# Shaping a minibinder for a Steinernema ferroxidase

The target is a ferroxidase from the nematode Steinernema, possibly just one domain of it. The starting minibinder, 71 residues long, lies across the exposed face of the target's β-strands and reaches into neighbouring loops.

Target sequence: MLAATSRLVLRAVQPTLLRSSASAGPSRAYSIATSTDKPTVIQFEKQCEDSLHRITDYLDTFPEWLDCHTEFDINFAMGVITAKISPEVGTYVINKQSPNLQIWLSSPKSGPKRYDLVGNKWVYSHDNVSLDELLTKELRSIYKTDKIDFTEHI

Starting binder: QYPELEGMNPAEQLEMLKFIQLHRVVQFATSRTKASARDIVMRVMEANAGLKTAEDVYRAAEELIEEYARQ

Co-folded model of the target and the binder:
């Protein structure tokens, strides 16, 4: 998959305004008949920061219980996770994208994806696979184990 | 071709390009040098700051890759 993509001429897309008050748990519905609307900036920032820290923390445990390459290295700084798995597998990059209220992923296996916050999950709209599902599937394949599970670490 | 790039406006496309090139530089530099991923990310973000064209983003990434290749 090649990364050359800027040839498309597209109109500007800005995050739409969002309600400032969060309802508890359920996604239903006060003026939220548009609850598929983007999160507020405050909701996004908190959830994204929490998610990136949980992903980082979980990845940091891998050398304790998986056969990690000696070059395995996880870093989180300035809203960017870099997760070098090995020279052969490559490096995952996961980035906060506040203007879009998204998390962006560049996977060495499946390429770039943009994730929207839907409820408490980060969802890729083209296939509705969440970020935790993608990371779980790919890293299970890399490490040949069913014990990796990002569900509670997203 | 990345389906998620359809429907992006030009400013979003430029930011996605910066992100793709960040990944490319990180992948190259961490495989070839002892530079920390944190330092590489900071350098790429600094190099991309204020860039307004795809050409400049590609050039900045190539320049960093060439620099890391010499280490």
């Amino acid at each position: 998959m090649l990364a050359a993509t800027s040839r498309l001429v597209l109109r500007a897309v800005q995050p739409t305004l969002l309600r400032s008050s969060a309802s508890a748990g359920p996604s239903r519905a006060y003026s939220i008949a548009t609850s598929t609307d983007k999160p507020t900036v405050i909701q996004f920032e908190k959830q994204c920061e929490d998610s990136l820290h949980r992903i980082t923390d979980y990845l940091d445990t891998f050398p304790e219980w998986l056969d990690c390459h000696t070059e395995f290295d996880i870093n989180f700084a300035m809203g960017v996770i870099t997760a070098k798995i090995s020279p052969e597998v490559g490096t995952y990059v996961i980035n906060k994208q506040s203007p879009n209220l998204q998390i962006w992923l560049s996977s060495p296996k499946s390429g770039p994806k943009r994730y929207d916050l839907v409820g408490n999950k980060w969802v890729y709209s083209h296939d509705n696979v969440s970020l935790d599902e993608l990371l779980t599937k790919e890293l299970r394949s890399i490490y040949k184990t069913d014990k990796i599970d990002f569900t509670e670490h997203i | 071709q990345y389906p998620e790039l359809e429907g992006m406006n030009p400013a979003e496309q430029l930011e996605m390009l910066k992100f793709i090139q960040l990944h490319r530089v990180v992948q190259f530099a961490t495989s070839r040098t002892k530079a920390s991923a944190r330092d590489i990310v900071m350098r790429v973000m600094e190099a991309n700051a204020g860039l307004k064209t795809a050409e400049d983003v590609y050039r900045a990434a190539e320049e960093l890759i060439e620099e890391y290749a010499r280490q």

Nothing here has been tested in an assay: the structures and all effects on binding are a model's predictions. Each round mutates the binder and compares it with the baseline, the best design up to that point.

## Round 1: Met8→Leu/Phe19→Leu

Met8, in the binder's opening loop, rests against target Arg114, while Phe19 in helix 1 covers target Val93, Asn95, Trp104, Leu105 and Ser106. What happens when both become leucine?

Result: The design ranks lower. The binder shifts, with Leu8 only grazing target Asn100 and Leu19 target Asn95. Leucine probably lacks the reach of methionine and the breadth of a ring, though the two effects cannot be separated.

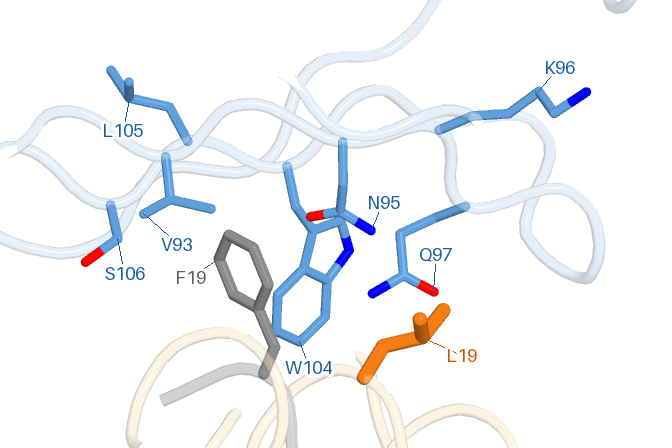
Phe19→Leu near target Val93, Asn95 and Trp104, with the old side chain gray, the new one orange and target residues blue. Here and below, any dashes link polar atoms that lie close in one sampled model; some don't hold up in repeat predictions, and the text doesn't count them.

## Round 2: Glu4→Arg/Ile20→Val

Loop residue Glu4 lies against target Tyr124 and hydrogen-bonds to it. Ile20 in helix 1 has no lasting partner. How does the design respond to a reversed charge and a trimmed side chain?

Result: Its rank is essentially unchanged, and the baseline stays. In a shifted pose, Arg4 just brushes target Arg114 and Tyr124, Val20 remains unengaged, and binder Glu12 settles against target Asn100. The lost hydrogen bond seems dispensable here, or is compensated.

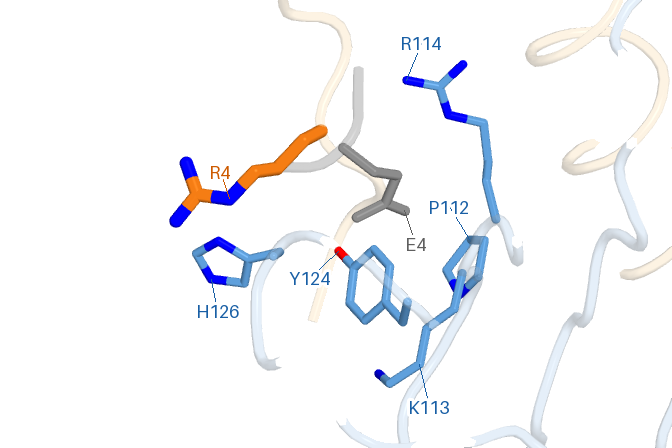
Glu4→Arg beside target Arg114, Tyr124 and His126.

## Round 3: Val41→Phe

Val41 in helix 2 touches target Val80. What does an aromatic ring do here?

Result: Predicted affinity increases, and this becomes the baseline. Phe41 keeps target Val80 and adds Thr82 and Val93. As the pose adjusts, binder Met8 meets target Trp104 and binder Leu22 meets target Val93. The ring likely covers a largely nonpolar patch that valine is too small to span.

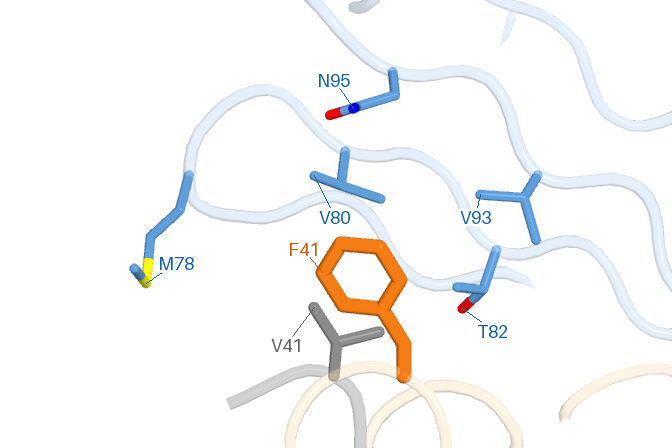
Val41→Phe among target Val80, Thr82 and Val93.

## Round 4: Glu12→Phe/Met16→Ala

In helix 1, Glu12 hydrogen-bonds to target Asn100, and Met16 leans on target Trp104 and Arg114. What follows from enlarging one and shortening the other?

Result: The design ranks far lower. Phe12 touches Asn100 but cannot keep the hydrogen bond, Ala16 hardly reaches Trp104, and binder Met8 loses Trp104 too. Uncovering the tryptophan is a plausible cost, possibly compounded by the missing bond.

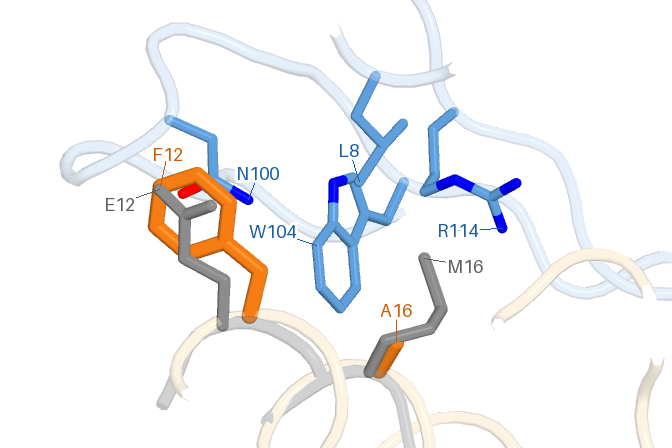
Glu12→Phe/Met16→Ala with target Asn100, Trp104 and Arg114.

## Round 5: Pro3→Gly/Met8→Val

In the opening loop, Pro3 sits against target His126 and makes a backbone hydrogen bond to it, while Met8 spans target Trp104 and Arg114. How do smaller residues fare?

Result: Predicted affinity decreases. Gly3 and Val8 keep only faint contact with His126 and Arg114 respectively, and binder Leu22 leaves target Val93. Glycine may loosen the loop, and valine, like leucine earlier, appears too short to replace methionine.

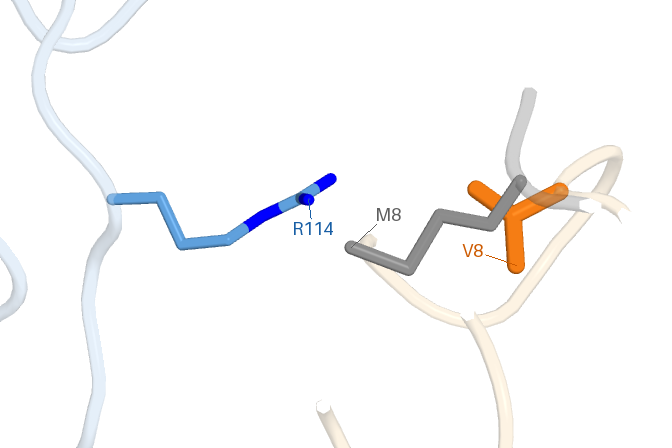
Met8→Val near target Arg114, with the old binder laid onto the new pose.

## Round 6: Tyr2→Phe

Loop residue Tyr2 has no steady target contact in this baseline. What is the effect of removing its hydroxyl?

Result: The variant ranks lower. Phe2 reaches target Thr5 and Pro112, but the binder moves and its Met8 comes away from target Trp104. That trade may be unfavourable in this pose, although the contacts give no firm explanation.

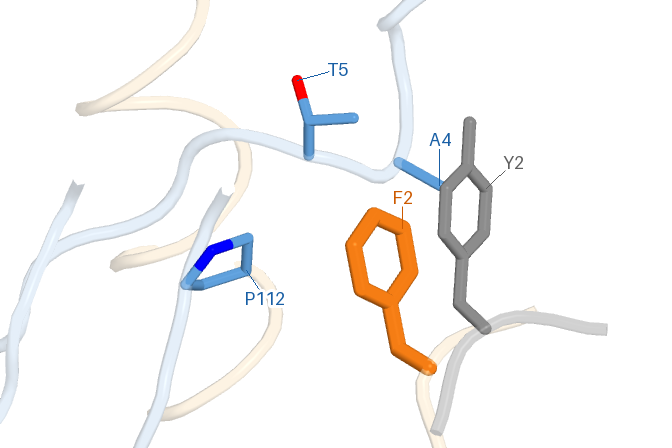
Tyr2→Phe near target Thr5 and Pro112.

## Round 7: Glu4→Arg/Glu12→Ser

Glu4 now rests on target Pro112 and forms a backbone hydrogen bond with Arg114, while Glu12 bonds to target Asn100. What if both acids are replaced?

Result: Predicted affinity falls. Neither new residue holds a partner, though binder Phe19 gains target Val93. Glu4→Arg was part of a neutral pair earlier, so suspicion leans toward the short serine, but the baseline has changed since then.

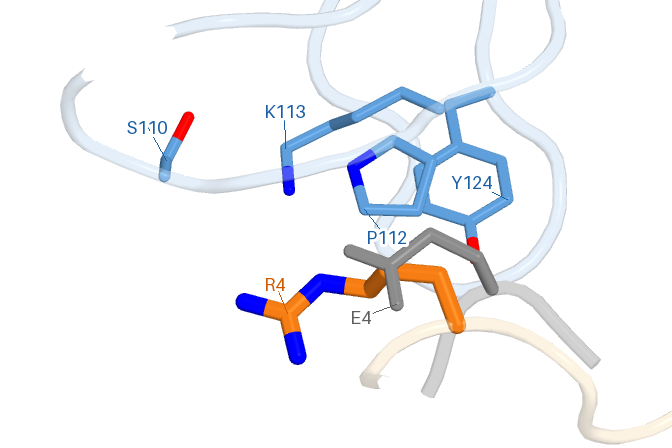
Glu4→Arg near target Pro112, Lys113 and Tyr124, with the old binder laid onto the new pose.

## Round 8: Leu5→Ile/Ala37→Phe

Leu5 in the loop makes no stable contact, and Ala37 in helix 2 skims target Thr82 and Thr91. How does a change of branching combine with a new ring?

Result: The design ranks much lower. Ile5 finds target Leu10 and Pro112, and Phe37 finds target Asn75, Val80 and Thr82. The pose shifts and binder Glu12 gains a salt bridge to target Arg114, but binder Met8, Leu22 and Val26 lose target Trp104, Val93 and Thr91 respectively. The ring may wedge the binder out of place, costing more than it adds.

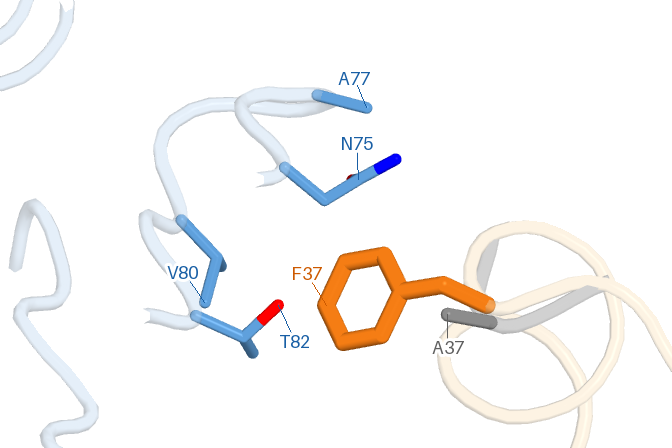
Ala37→Phe near target Asn75, Val80 and Thr82, with the old binder laid onto the new pose.

## Round 9: Arg38→Glu/Ala49→Glu

Arg38 in helix 2 lies along target Asn75 and Ala77, hydrogen-bonding to the latter's backbone. Loop residue Ala49 has no regular partner. What do glutamates do at these positions?

Result: Predicted affinity decreases. Glu38 only skirts target Asn75, Ala77 and Thr82, and Glu49 stays unengaged. Glutamate probably offers too little nonpolar length to lie along this strand.

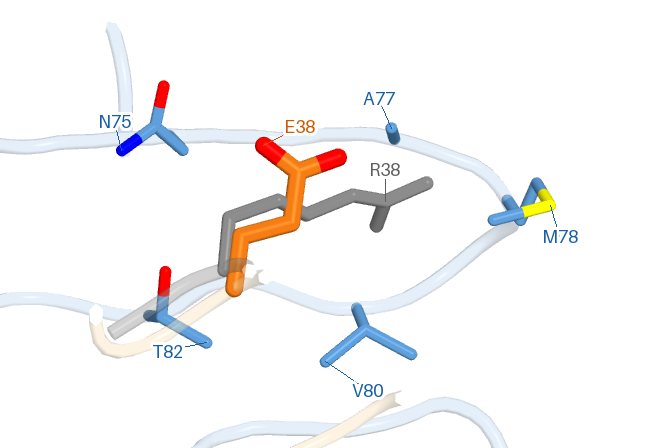
Arg38→Glu beside target Asn75, Ala77 and Thr82.

## Round 10: Glu12→Asp/Ile20→Trp

In helix 1, Glu12 bonds to target Asn100, and Ile20 now touches target Pro112. How do a shorter acid and a bulkier hydrophobe compare?

Result: They rank below the baseline. Asp12 loses the bond, while Trp20 gains no partner beyond Pro112. The pose shifts, parting binder Met8 from target Trp104 and binder Leu22 from target Val93. Aspartate may fall short, tryptophan may crowd the interface, or both.

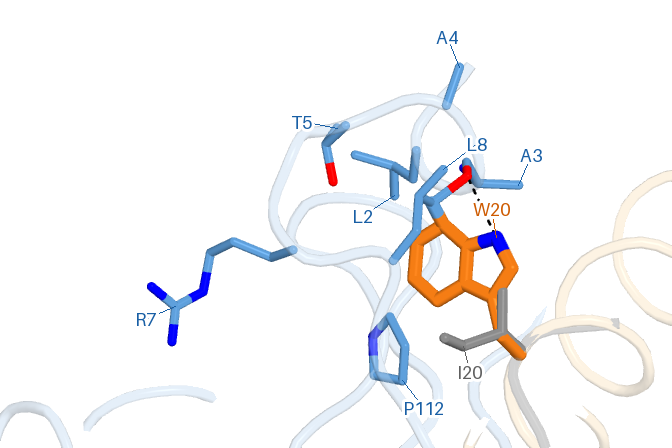
Ile20→Trp near target Thr5, Leu8 and Pro112, with the old binder laid onto the new pose.

## Round 11: Thr30→Phe/Met42→Val

Thr30 in helix 1 hydrogen-bonds to target Thr91 and holds target Lys84 through packing and a backbone bond. Met42 in helix 2 brushes target Met78. What comes of swapping in phenylalanine and valine?

Result: Predicted affinity drops sharply. Phe30 retains Lys84 but loses the Thr91 bond, and Val42 still grazes Met78. The binder moves, giving up contacts from its Met8, Leu22 and Arg38 while its Phe19 gains target Val93. Replacing a small hydroxyl-bearing residue with a ring is the likelier cause.

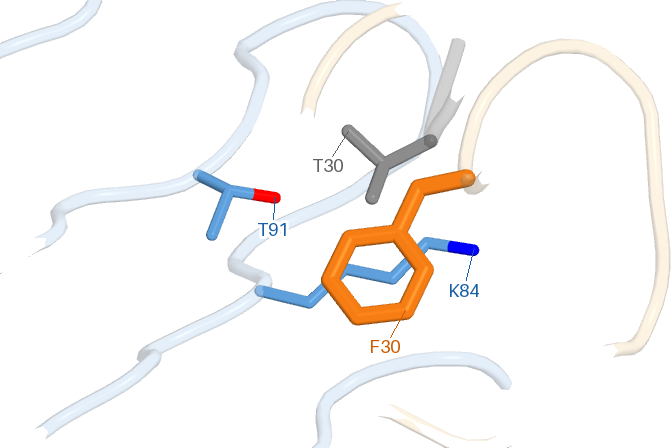
Thr30→Phe with target Lys84 and Thr91.

## Round 12: Glu15→Lys/Phe41→Leu

Glu15 in helix 1 makes glancing contact with target Trp104, and Phe41 covers target Val80, Thr82 and Val93. How does a charge reversal fare alongside an aliphatic replacement for the ring?

Result: The pair ranks far lower. Lys15 bonds to target Asn100 and lies against Trp104, which binder Met8 loses, while Leu41 keeps only Val80. That retreat mirrors the original valine and suggests that position 41 needs the ring's breadth.

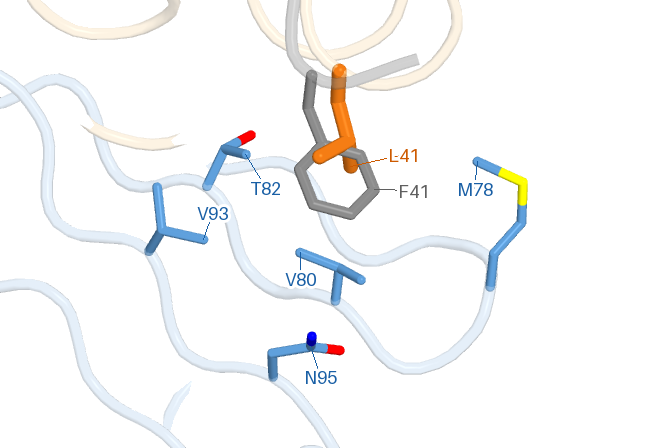
Phe41→Leu among target Val80, Thr82 and Val93.

## Round 13: Leu5→Phe/Phe19→Glu

Leu5 has no steady partner, whereas Phe19 sits over target Trp104, Leu105 and Ser106. What happens when the loop gains a ring and helix 1 trades one for an acid?

Result: Predicted affinity declines. Phe5 finds no partner, and Glu19 retains only Trp104. Binder Met8 and Met16 both lose that tryptophan, and Met8 also loses target Arg114. A charge at position 19 likely unsettles this hydrophobic cluster.

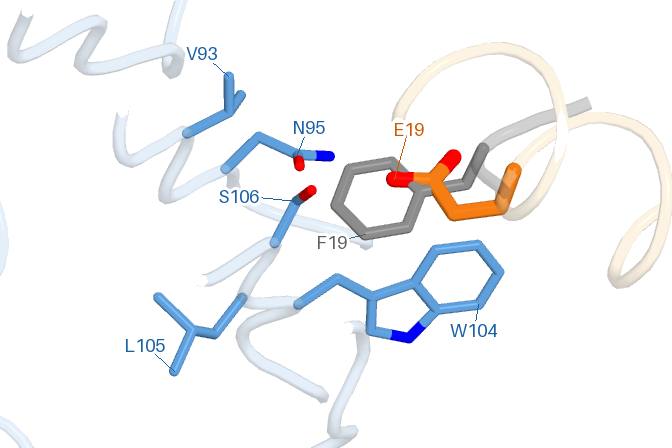
Phe19→Glu near target Trp104, Leu105 and Ser106.

## Round 14: Leu5→Phe/Gln21→Leu

Neither Leu5 in the loop nor Gln21 in helix 1 holds a lasting target contact. What does more hydrophobic surface at both do?

Result: The design ranks higher and becomes the baseline. Phe5 meets target Leu17, and Leu21 meets target Val13. In the shifted pose, binder Ile20 also reaches Val13 and binder Phe28 reaches target Thr5 and Val9, while binder Leu22 loses target Val93. Together the mutations appear to recruit the target's nonpolar N-terminal stretch, though neither can be credited alone.

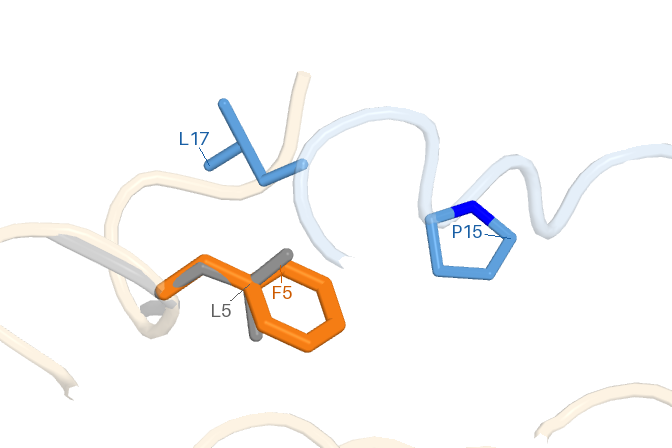
Leu5→Phe near target Pro15 and Leu17, with the old binder laid onto the new pose.

## Round 15: Arg24→Lys/Glu62→Phe

Arg24 in helix 1 hydrogen-bonds to the backbone of target Val9 and touches target Leu10. Glu62 in helix 3 rests against target Ser6 and Leu10. How do lysine and phenylalanine perform here?

Result: Predicted affinity decreases steeply. Both keep their packing partners, but the Val9 bond disappears. Binder Glu66 also loses its hold on target Ser6, and binder Lys34 leaves target Glu71. The target's N-terminal helix may depend on these hydrogen bonds, which either mutation could disturb.

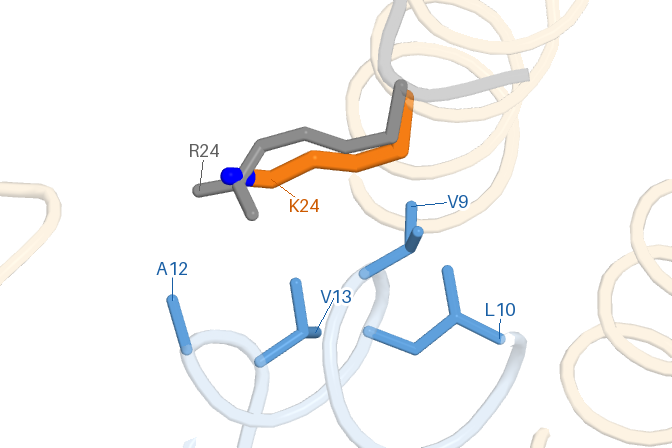
Arg24→Lys beside target Val9, Leu10 and Val13.

## Round 16: Tyr2→Phe/Arg38→Met

Tyr2 now touches target Pro112, while Arg38 lies along target Asn75 and Ala77 and bonds to the Ala77 backbone. What if both lose their polar tips?

Result: Predicted affinity increases, and both mutations are kept. Phe2 stays on Pro112. Met38 gives up the Ala77 bond but spreads over target Asn75, Phe76, Ala77, Val80 and Thr82, making a backbone bond to Thr82. Binder Phe19 gains target Val93 and binder Ala37 gains Thr82, while binder Ala69 loses target Thr5. Methionine's flexible, nonpolar chain is the likelier contributor, since Tyr2→Phe alone ranked lower on an earlier baseline.

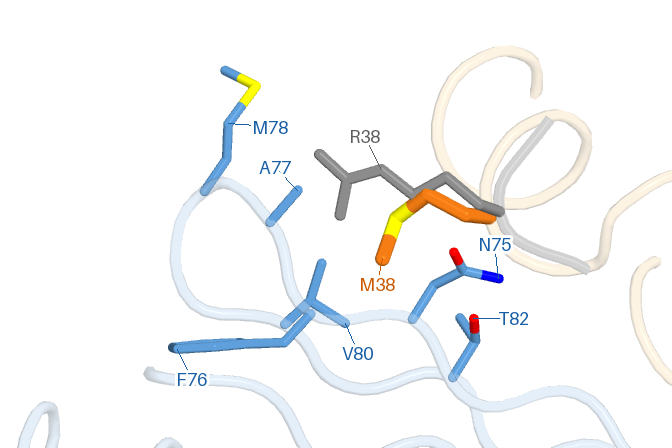
Arg38→Met among target Asn75, Phe76, Ala77, Val80 and Thr82.

## What does this target want from a binder?

The best design carries Tyr2→Phe/Leu5→Phe/Gln21→Leu/Arg38→Met/Val41→Phe. It ranks far above the start, and its interface is predicted with confidence.

Final binder: QFPEFEGMNPAEQLEMLKFILLHRVVQFATSRTKASAMDIFMRVMEANAGLKTAEDVYRAAEELIEEYARQ

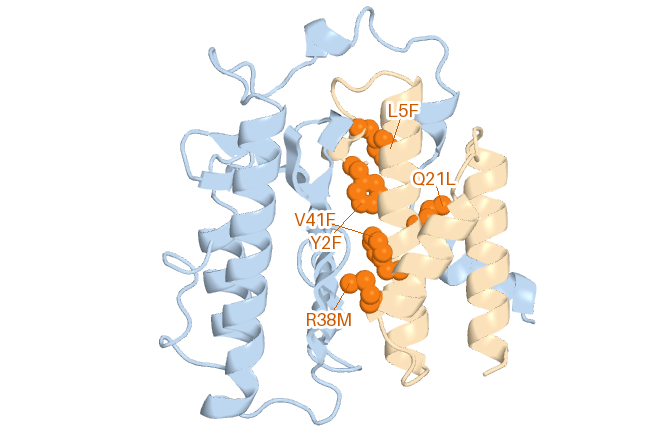
The final complex, with the target pale blue, the binder pale orange and side chains that differ from the start as orange spheres.

The predictions favor broad hydrophobic cover of the target's strands. The clearest case is an aromatic at binder position 41, over target Val80, Thr82 and Val93, with a flexible, nonpolar Met38 nearby. Around target Trp104 and Arg114, they favor the binder's Phe19 ring and the long chains of Met8 and Met16. Binder Phe5 and Leu21 extend the cover to target Leu17 and Val13.

They also favor keeping the binder's hydrogen-bonding Arg24 and Thr30, which engage target Val9 and Thr91. Every replacement of binder Glu12 came in a lower-ranked design, although that residue holds no steady contact in the final complex.

What they disfavor is shortening the binder side chains around target Trp104, putting acids at binder positions 19 or 38, and adding rings at 20, 30, 37 or 62. These cautions come from paired mutations, so blame is uncertain, but new contacts repeatedly fail to help when established ones are lost along the way.